# Mutating a minibinder against a MipA/OmpV family protein

The target is a MipA/OmpV family protein from Pseudomonadota.

Target sequence: PIVGLGVRGPHGFFLGTDHGLGWETEALDSTFRFYLAPSASRKDRKHGFEGSDKLRGMGEIKSRAQIGMDAETTLGPVTLSATLAHAFKKSGDSDVGSAYTMLTLGAGATVYEGAAGLVSVALSGTFGDGNYMRTWYGVSARQSANSGYRRYSPKGGLESVGLGATWTLP

Starting minibinder: LFFLATIINKNGKMTVLLQLYINLIPYSDDDLDPDQKELIQEMFEEPMKQKMEEQVEELEEELEEEQ

Here is the predicted structure of the unmutated complex.
Amino acid sequence: PIVGLGVRGPHGFFLGTDHGLGWETEALDSTFRFYLAPSASRKDRKHGFEGSDKLRGMGEIKSRAQIGMDAETTLGPVTLSATLAHAFKKSGDSDVGSAYTMLTLGAGATVYEGAAGLVSVALSGTFGDGNYMRTWYGVSARQSANSGYRRYSPKGGLESVGLGATWTLP
Amino acid sequence: LFFLATIINKNGKMTVLLQLYINLIPYSDDDLDPDQKELIQEMFEEPMKQKMEEQVEELEEELEEEQ
């Protein structure tokens, strides 16, 4: 429902509500983007259509400054991508305020282009360092006391995989 | 596990989008009880809702630019 705002300037610079302030360039059949933007957040109580009461007591993960870089290249019918992002420390929050780093790797391809339209598929994987995994999935002693959930301290590594498909009709 | 299916209709073009995301933490750690597994899925799925809305908006913008 809410549409992001964005402005593109000369020499590949951009400013927007979704990706913050950044710079984009093309080289070697590849697109590179560098940006400063707010990080993701997570509410610990339901506020209308956002949040979850299952997270009560866990504390809110607030947005903080994040820098990132994206790279995308095309090799024939295949597009490969990588995103590396680092969120800075959020002071005043010992449970969920640590700086963290994440990496997403992706690959996609158009698998049909013809009279029925265009079909593309994609595959991705997301990795997080130890601070990332503990921030988003850990349960500290304080969080355990406030939520009733058992303590948990995950290690860095592979967080998730994603699969996608699009079909654009003619 | 998070699944999204949606239809984007912009400028006379219709795009069907399907996305599936699988959080691997519950499957890679054998010490988790059922309540912890459910919590981890919720920790994964709640922020994913916002991320998917942003991706849909980006695709809509790309479709408009191609017109």
């Amino acid at each position: 429902p809410i549409v992001g705002l964005g402005v593109r300037g000369p020499h590949g610079f951009f400013l927007g509500t979704d990706h913050g302030l950044g710079w984009e360039t093309e080289a070697l059949d590849s697109t590179f983007r560098f940006y400063l933007a707010p990080s993701a957040s997570r509410k610990d109580r339901k506020h209308g259509f956002e949040g979850s009461d299952k997270l009560r007591g866990m504390g809110e993960i607030k947005s903080r400054a994040q820098i990132g870089m994206d790279a995308e290249t095309t090799l024939g019918p295949v597009t490969l991508s990588a995103t590396l992002a680092h969120a800075f420390k959020k002071s005043g929050d010992s449970d969920v305020g640590s700086a963290y780093t994440m990496l997403t790797l992706g690959a996609g391809a158009t698998v049909y282009e013809g009279a029925a339209g265009l079909v593309s598929v994609a595959l991705s994987g997301t990795f997080g360092d130890g601070n990332y995994m503990r921030t988003w999935y850990g349960v500290s002693a304080r969080q355990s006391a406030n939520s009733g959930y058992r303590r948990y301290s995950p290690k860095g590594g592979l967080e998730s995989v994603g699969l996608g498909a699009t079909w654009t009709l003619p | 596990l998070f699944f999204l299916a949606t239809i984007i209709n912009k400028n006379g073009k219709m795009t069907v989008l399907l996305q599936l995301y699988i959080n691997l933490i519950p499957y890679s750690d054998d010490d988790l009880d059922p309540d912890q597994k459910e919590l981890i899925q919720e920790m994964f799925e709640e922020p994913m809702k916002q991320k998917m809305e942003e991706q849909v908006e980006e695709l809509e913008e790309e479709l408009e630019e191609e017109q």

Every structure and outcome here is a computed prediction, and none rests on a binding measurement.

## Variant 1: P47L

The binder's P47 sits in its helix, against the target's W136. Replacing it with leucine is predicted to be advantageous, and this variant succeeds the starting design as the reference.

L47 meets the same tryptophan. Proline lacks the amide hydrogen that a helix uses for hydrogen bonding, so leucine probably steadies the helix while offering a nonpolar surface to the ring.

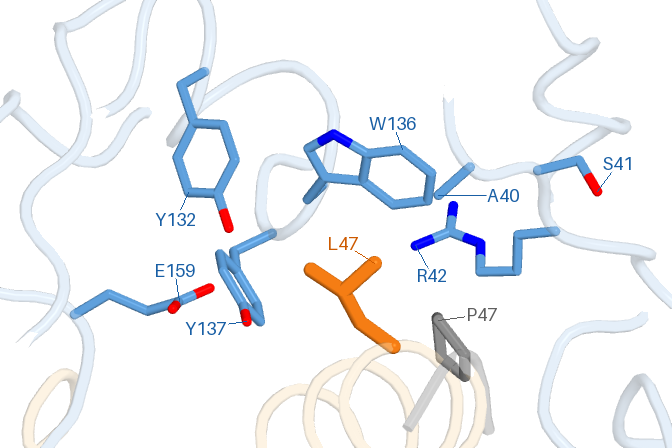
P47L near the target's Y132, W136 and Y137, with the old side chain gray, the new one orange and target residues blue. Throughout, dashed lines are the polar contacts of just the one model drawn; only those that persist from model to model count as bonds in the text.

## Variant 2: V16I

V16, in the binder's second strand, pairs through its backbone with the target's W167. Isoleucine here is predicted to be tolerated, without improving on the reference.

The pairing persists and I16 adds side-chain contact with W167. Both β-branched residues suit a strand, and the extra contact seems to count for little.

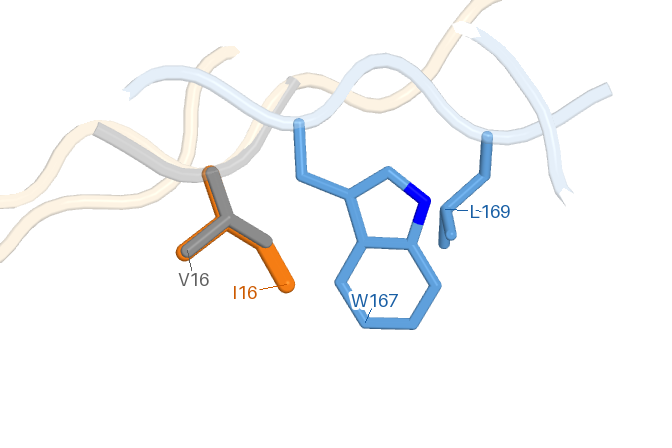
V16I beside the target's W167 and L169.

## Variant 3: I40T, M43Q, L47K, E53K

All four positions are in the binder's helix. I40 touches the target's Y152, M43 its R42, L55 and Y137, and L47 its W136, while E53 only grazes the target. The variant ranks lower than the reference.

T40 makes little contact. Q43 hydrogen-bonds to the backbone of the target's W136, K47 hydrogen-bonds to its Y132, and K53 forms a salt bridge with its E50. These polar gains may not repay the loss of nonpolar side chains from an aromatic patch, though no single mutation can be blamed.

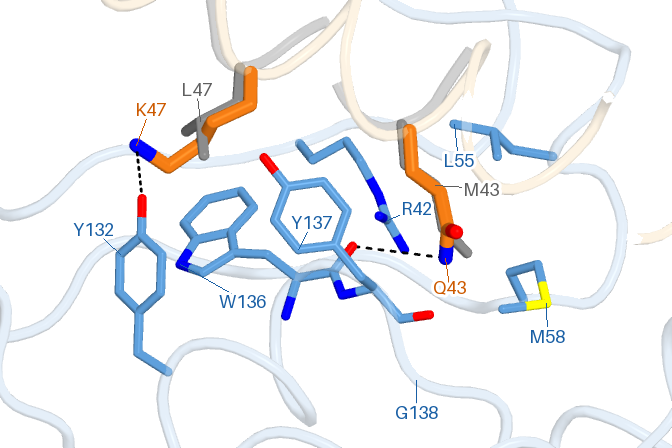
M43Q and L47K among the target's R42, Y132, W136 and Y137.

## Variant 4: T15I

The binder's strand residue T15 touches and hydrogen-bonds to the target's T168. With isoleucine in its place, computed binding goes down.

I15 lies against the target's T166 and T168 without that bond. The missing bond is one candidate explanation, but a bulkier nonpolar group may simply sit poorly beside two threonines.

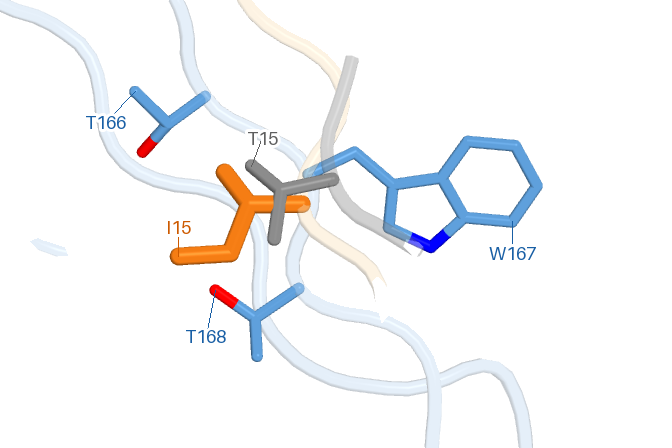
T15I opposite the target's T166, W167 and T168.

## Variant 5: L24Y

L24, in the binder's loop, contacts the target's L158 and S160 and pairs with the backbone of its E159. Tyrosine leaves the ranking about the same, so the reference stands.

Y24 keeps these contacts and reaches the target's V161. There appears to be room for a ring, but little reward for one.

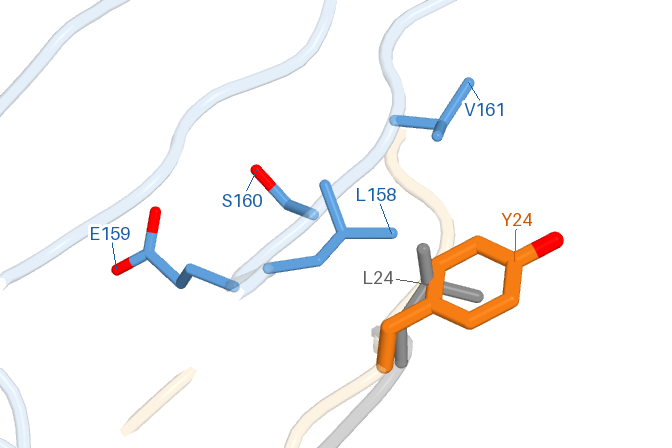
L24Y alongside the target's L158, E159, S160 and V161.

## Variant 6: L1M, S28L, E57K, E60Q

The binder's L1 (first strand), S28 (loop) and E60 (helix) have no lasting contact with the target. E57, also in the helix, lies against the target's like-charged D18. This variant is expected to be a stronger binder and becomes the reference, carrying all four mutations forward along with P47L.

L28 now touches the target's L158, and K57 only brushes its D18; M1 and Q60 remain out of contact. Added nonpolar packing and relief of charge repulsion are both plausible causes, and this variant cannot separate them.

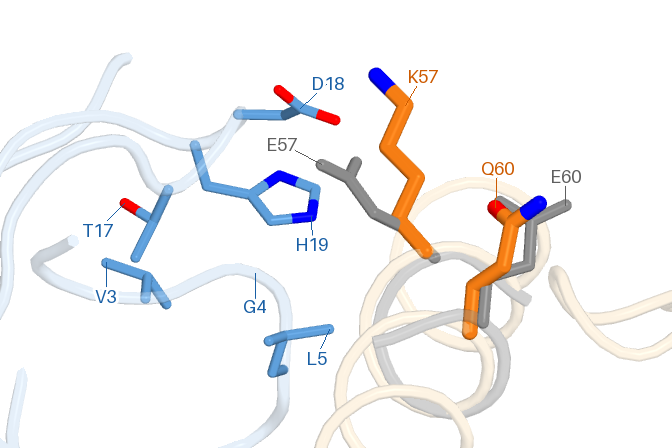
E57K and E60Q near the target's T17, D18 and H19.

## Variant 7: L18I

The binder's L18 pairs with the target's A165, backbone to backbone. Computed binding holds steady with isoleucine, and the reference is kept.

I18 makes the same pairing. Since main-chain atoms provide the contact, either isomer can presumably serve.

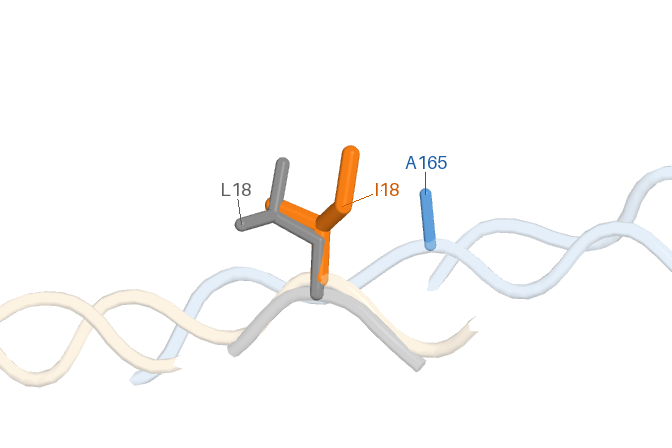
L18I next to the target's A165.

## Variant 8: L20Y

Further along the binder's strand, L20 meets the target's L163 through both backbone and side chain. Tyrosine is predicted to be tolerated but earns no place in the reference.

Y20 preserves both interactions, suggesting that an aromatic ring covers this leucine about as well as an aliphatic group does.

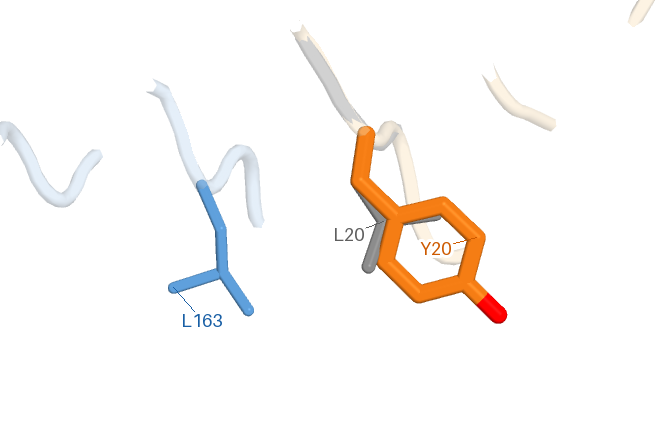
L20Y next to the target's L163.

## Variant 9: Q19M, L20M, F44Y, K51P

In the binder's strand, Q19 hydrogen-bonds to the backbone of the target's L163, which L20 also contacts. In the helix, F44 rests against the target's Y137, E159 and S160, and K51 skims its T126. Together, the mutations are predicted to be damaging.

M19 loses the hydrogen bond, M20 behaves like leucine, Y44 adds a hydrogen bond to the target's S160, and P51 makes no lasting contact. A proline within the helix is a natural suspect, but the effects are confounded.

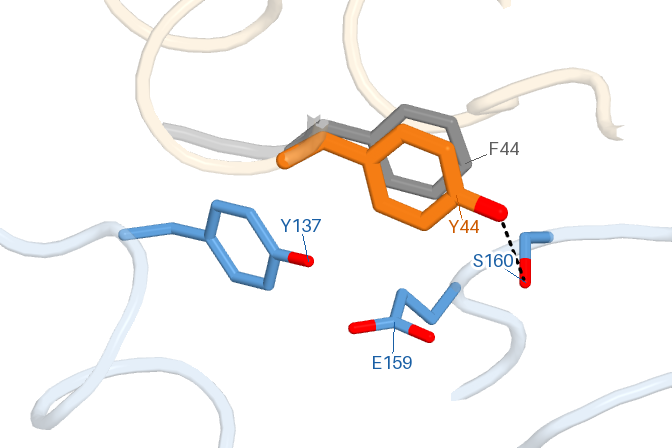
F44Y with the target's Y137, E159 and S160.

## Variant 10: L28I, L32I, F44Y, E64Y

The binder's loop residues L28 and L32 touch the target's L158 and Y152, respectively. F44 lies against the target's Y137, E159 and S160, while the binder's E64 is out of contact. The combination ranks lower.

Both isoleucines keep their partners, Y64 finds none, and Y44 again hydrogen-bonds to the target's S160. The contacts offer no clear cause. F44Y has now appeared in two lower-ranking variants, which casts suspicion on it without isolating it.

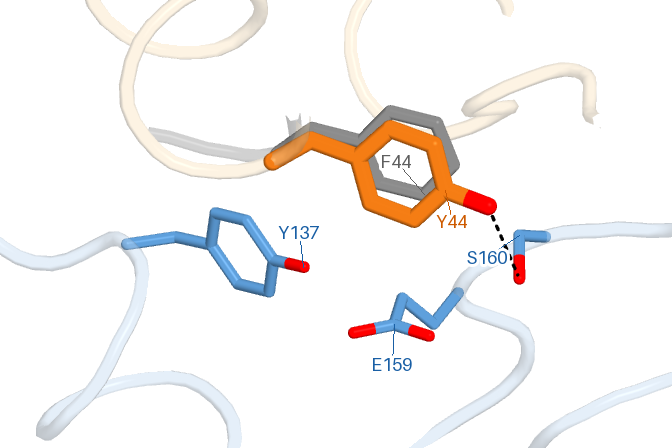
F44Y beside the target's Y137, E159 and S160.

## Variant 11: V16L, L28W, E46S, L47F

The binder's V16 pairs with the target's W167, L28 touches its L158, and L47 its W136. The binder's E46 contacts the target's R42, G51 and S52, with a hydrogen bond to the G51 backbone. A weaker binder is expected from these mutations.

L16 keeps its pairing, and S46 retains only the hydrogen bond. W28 adds a bond to the backbone of the target's L158, and F47 spreads over its A40, Y132 and W136. The binder also shifts on the target, perhaps to accommodate the larger rings, so the added contacts need not mean a better fit.

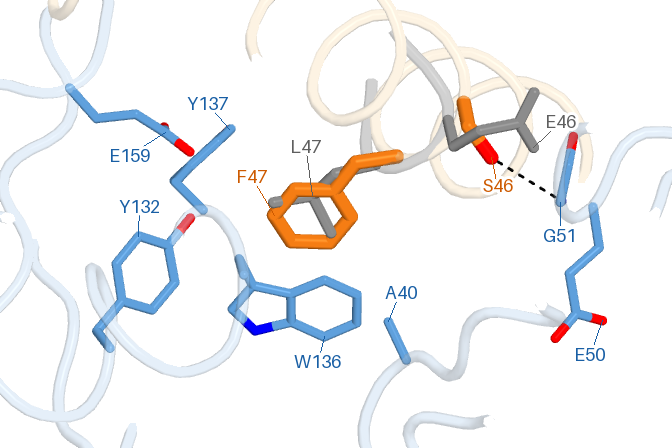
L47F and E46S near the target's A40, G51, Y132 and W136.

## Variant 12: T15A

The binder's T15, hydrogen-bonded to the target's T168, is now shortened to alanine. The variant ranks level with the reference, which stays in place.

A15 hardly reaches the target, so the hydrogen bond appears dispensable. The penalty for T15I is therefore more likely to come from isoleucine's bulk or shape than from the missing hydroxyl.

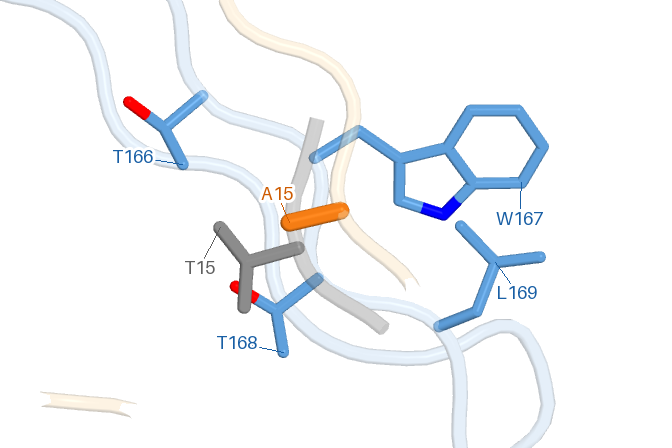
T15A opposite the target's T166, W167, T168 and L169.

## Variant 13: M43R

The binder's M43 lies against the target's R42 and Y137. Arginine at this helix position is predicted to be damaging.

R43 hydrogen-bonds to the backbone of the target's W136, Y137 and G138, but brings a positive charge close to its R42. Repulsion and the cost of burying a polar group probably outweigh those bonds. The latter cost could also apply to Q43 in variant 3.

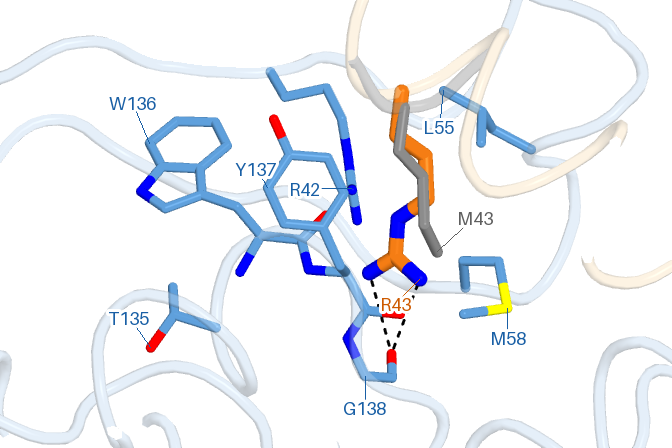
M43R among the target's R42, L55, W136, Y137 and G138.

## Variant 14: L47P

This mutation returns the binder's L47, which touches the target's W136, to proline. Computed binding goes down.

P47 still reaches W136 and also meets the target's R42, so the position is not short of contact. As in variant 1, leucine's better fit to a helix is the likely difference.

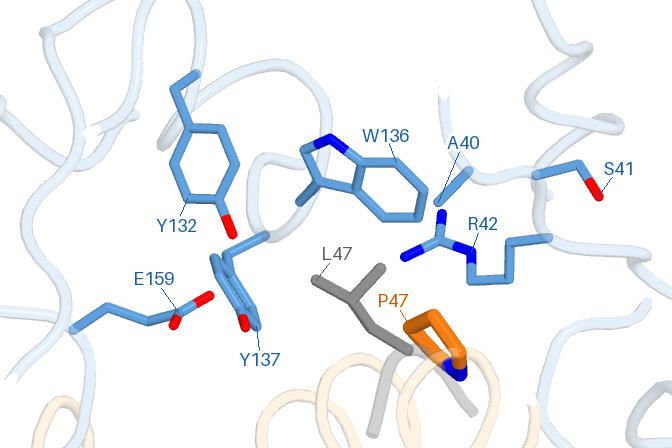
L47P near the target's R42, Y132, W136 and Y137.

## Variant 15: I25L, L32F, L39K, L47M

In the binder's loop, I25 contacts the target's M133, Y137 and E159, and L32 its Y152. In the helix, L39 meets the target's Y149 and L47 its W136. The variant ranks below the reference.

L25 loses the target's E159, F32 keeps its Y152, K39 adds its V139, and M47 adds its Y132. Altered shape at binder position 25 or a charge at 39 could disturb this nonpolar packing, but the contacts do not settle the cause.

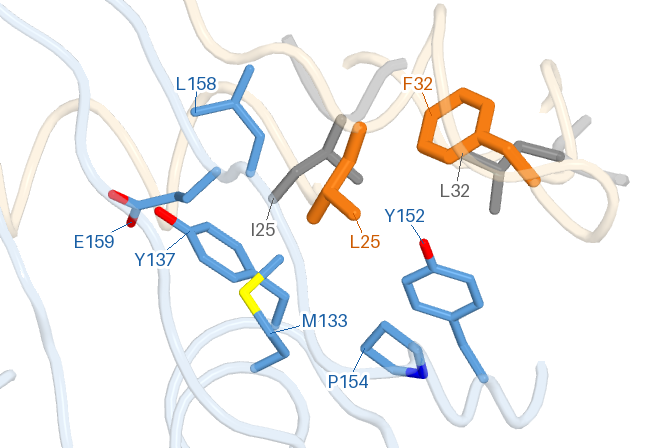
I25L and L32F near the target's M133, Y137, Y152 and E159.

## Variant 16: F44W

The binder's F44 presents its ring to the target's Y137, E159 and S160. The tryptophan variant is expected to be a weaker binder.

W44 has the same partners, while the binder's Q19 and L20 lose side-chain interactions with the target's L163. A larger ring may nudge the neighboring strand pairing. A site that closely fits phenylalanine would also be consistent with both F44Y variants.

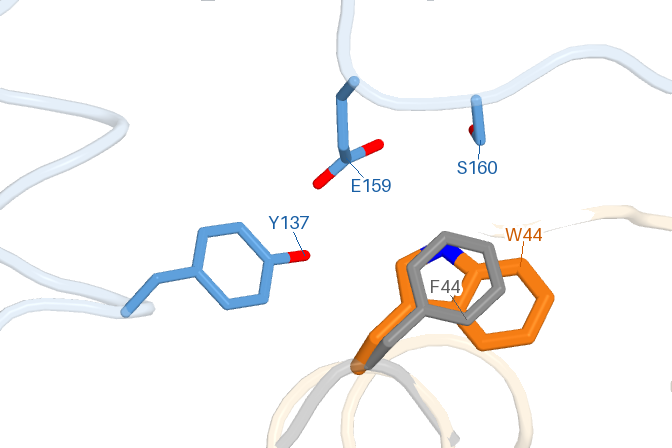
F44W against the target's Y137, E159 and S160.

## Variant 17: L32A, I40V, F44R, L59V

The binder's L32 and I40 both touch the target's Y152. F44 covers the target's Y137, E159 and S160, and L59 grazes its T166. With all four replaced, computed binding drops sharply.

A32 and V59 make no lasting contact, V40 touches the target's Y137 and Y152, and R44 retains only Y137, forming no salt bridge with the target's E159. Thinning the nonpolar cluster while inserting a charge probably explains the large loss, although each mutation's share is unknown.

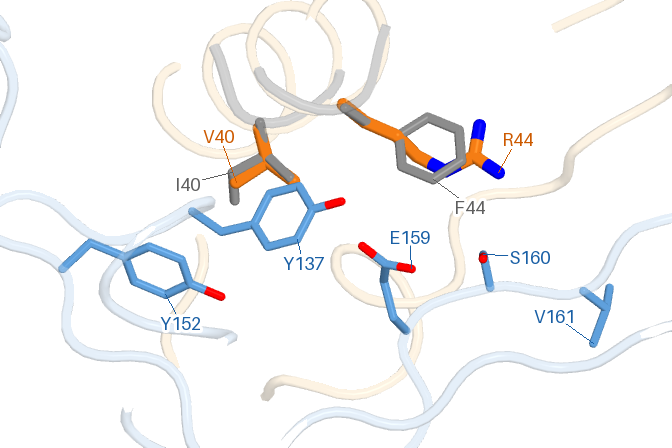
F44R and I40V near the target's Y137, Y152, E159 and S160.

## Variant 18: L24A

In the current reference, the binder's L24 touches the target's L158, S160 and V161 and pairs with its E159. Alanine is predicted to be tolerated, and the reference is unchanged.

A24 keeps the pairing and the contact with the target's L158. With tyrosine also neutral here, the backbone seems to matter more than the side chain.

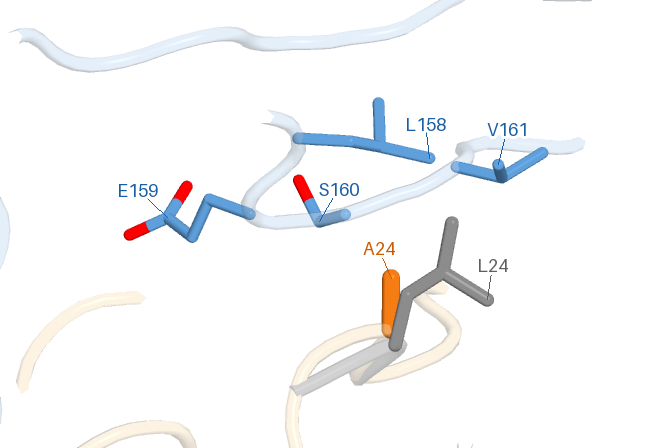
L24A alongside the target's L158, E159, S160 and V161.

## Variant 19: Q50E

The binder's helix residue Q50 touches the target's A40 and S41 and hydrogen-bonds to the S41 backbone. Glutamate makes no clear difference to computed binding and is not carried forward.

E50 in the binder retains only the target's A40. The lost hydrogen bond apparently contributes little.

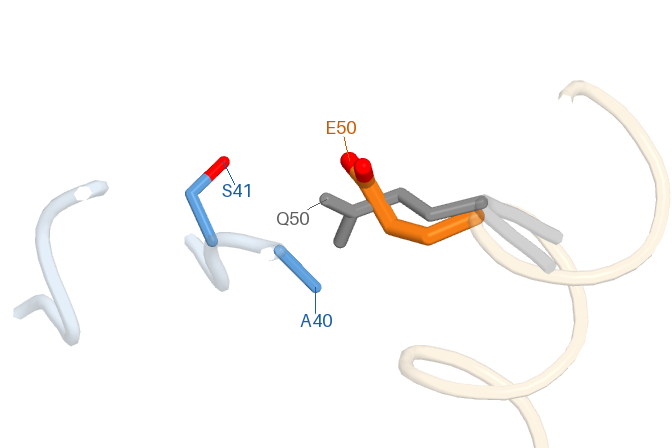
Q50E beside the target's A40 and S41.

## The final design

The best design overall is variant 6, which carries L1M, S28L, P47L, E57K and E60Q. It ranks far above the starting design, and its interface is predicted with confidence.

Final sequence: MFFLATIINKNGKMTVLLQLYINLIPYLDDDLDPDQKELIQEMFEELMKQKMEEQVKELQEELEEEQ

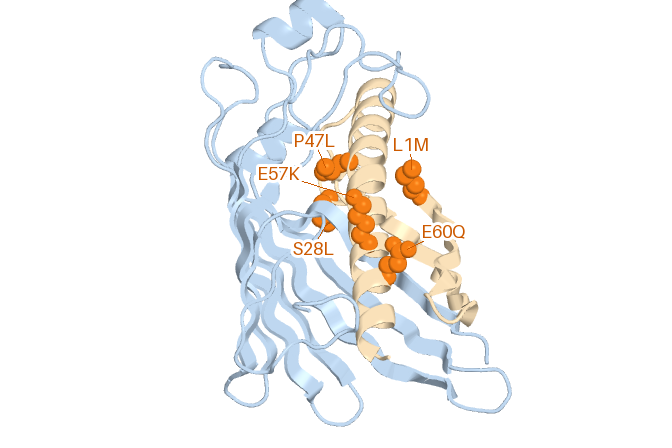
The final complex, with the target pale blue, the binder pale orange and side chains that differ from the start as orange spheres.

## What this target wants from a binder

The predictions favor a strand whose backbone pairs with the target's E159 to L169, through binder positions 14, 16, 18, 20, 22 and 24. Side chains along it are fairly forgiving: isoleucine serves at 16 or 18, tyrosine at 20, and alanine or tyrosine at 24. Position 15 does better with threonine or alanine than with isoleucine.

The loop and helix appear more demanding. The favored design sets the binder's I25, L32, L39, I40, M43, F44 and L47 against a surface rich in aromatics, including the target's W136, Y137, Y149 and Y152. Single mutations support methionine over arginine at 43, phenylalanine over tryptophan at 44, and leucine over proline at 47. Evidence for the other positions comes only from combinations, as does the case for leucine at 28, facing the target's L158, and for removing the acid at 57, near its D18. Around this patch, the binder's E38, E42 and E46 make polar contacts with the target's G51 to K54 loop, though their individual value is untested.

The predictions argue against proline within the helix, a positive charge beside the target's R42, and shrinking or charging the nonpolar cluster. Extra hydrogen bonds or larger rings do not by themselves improve predicted binding.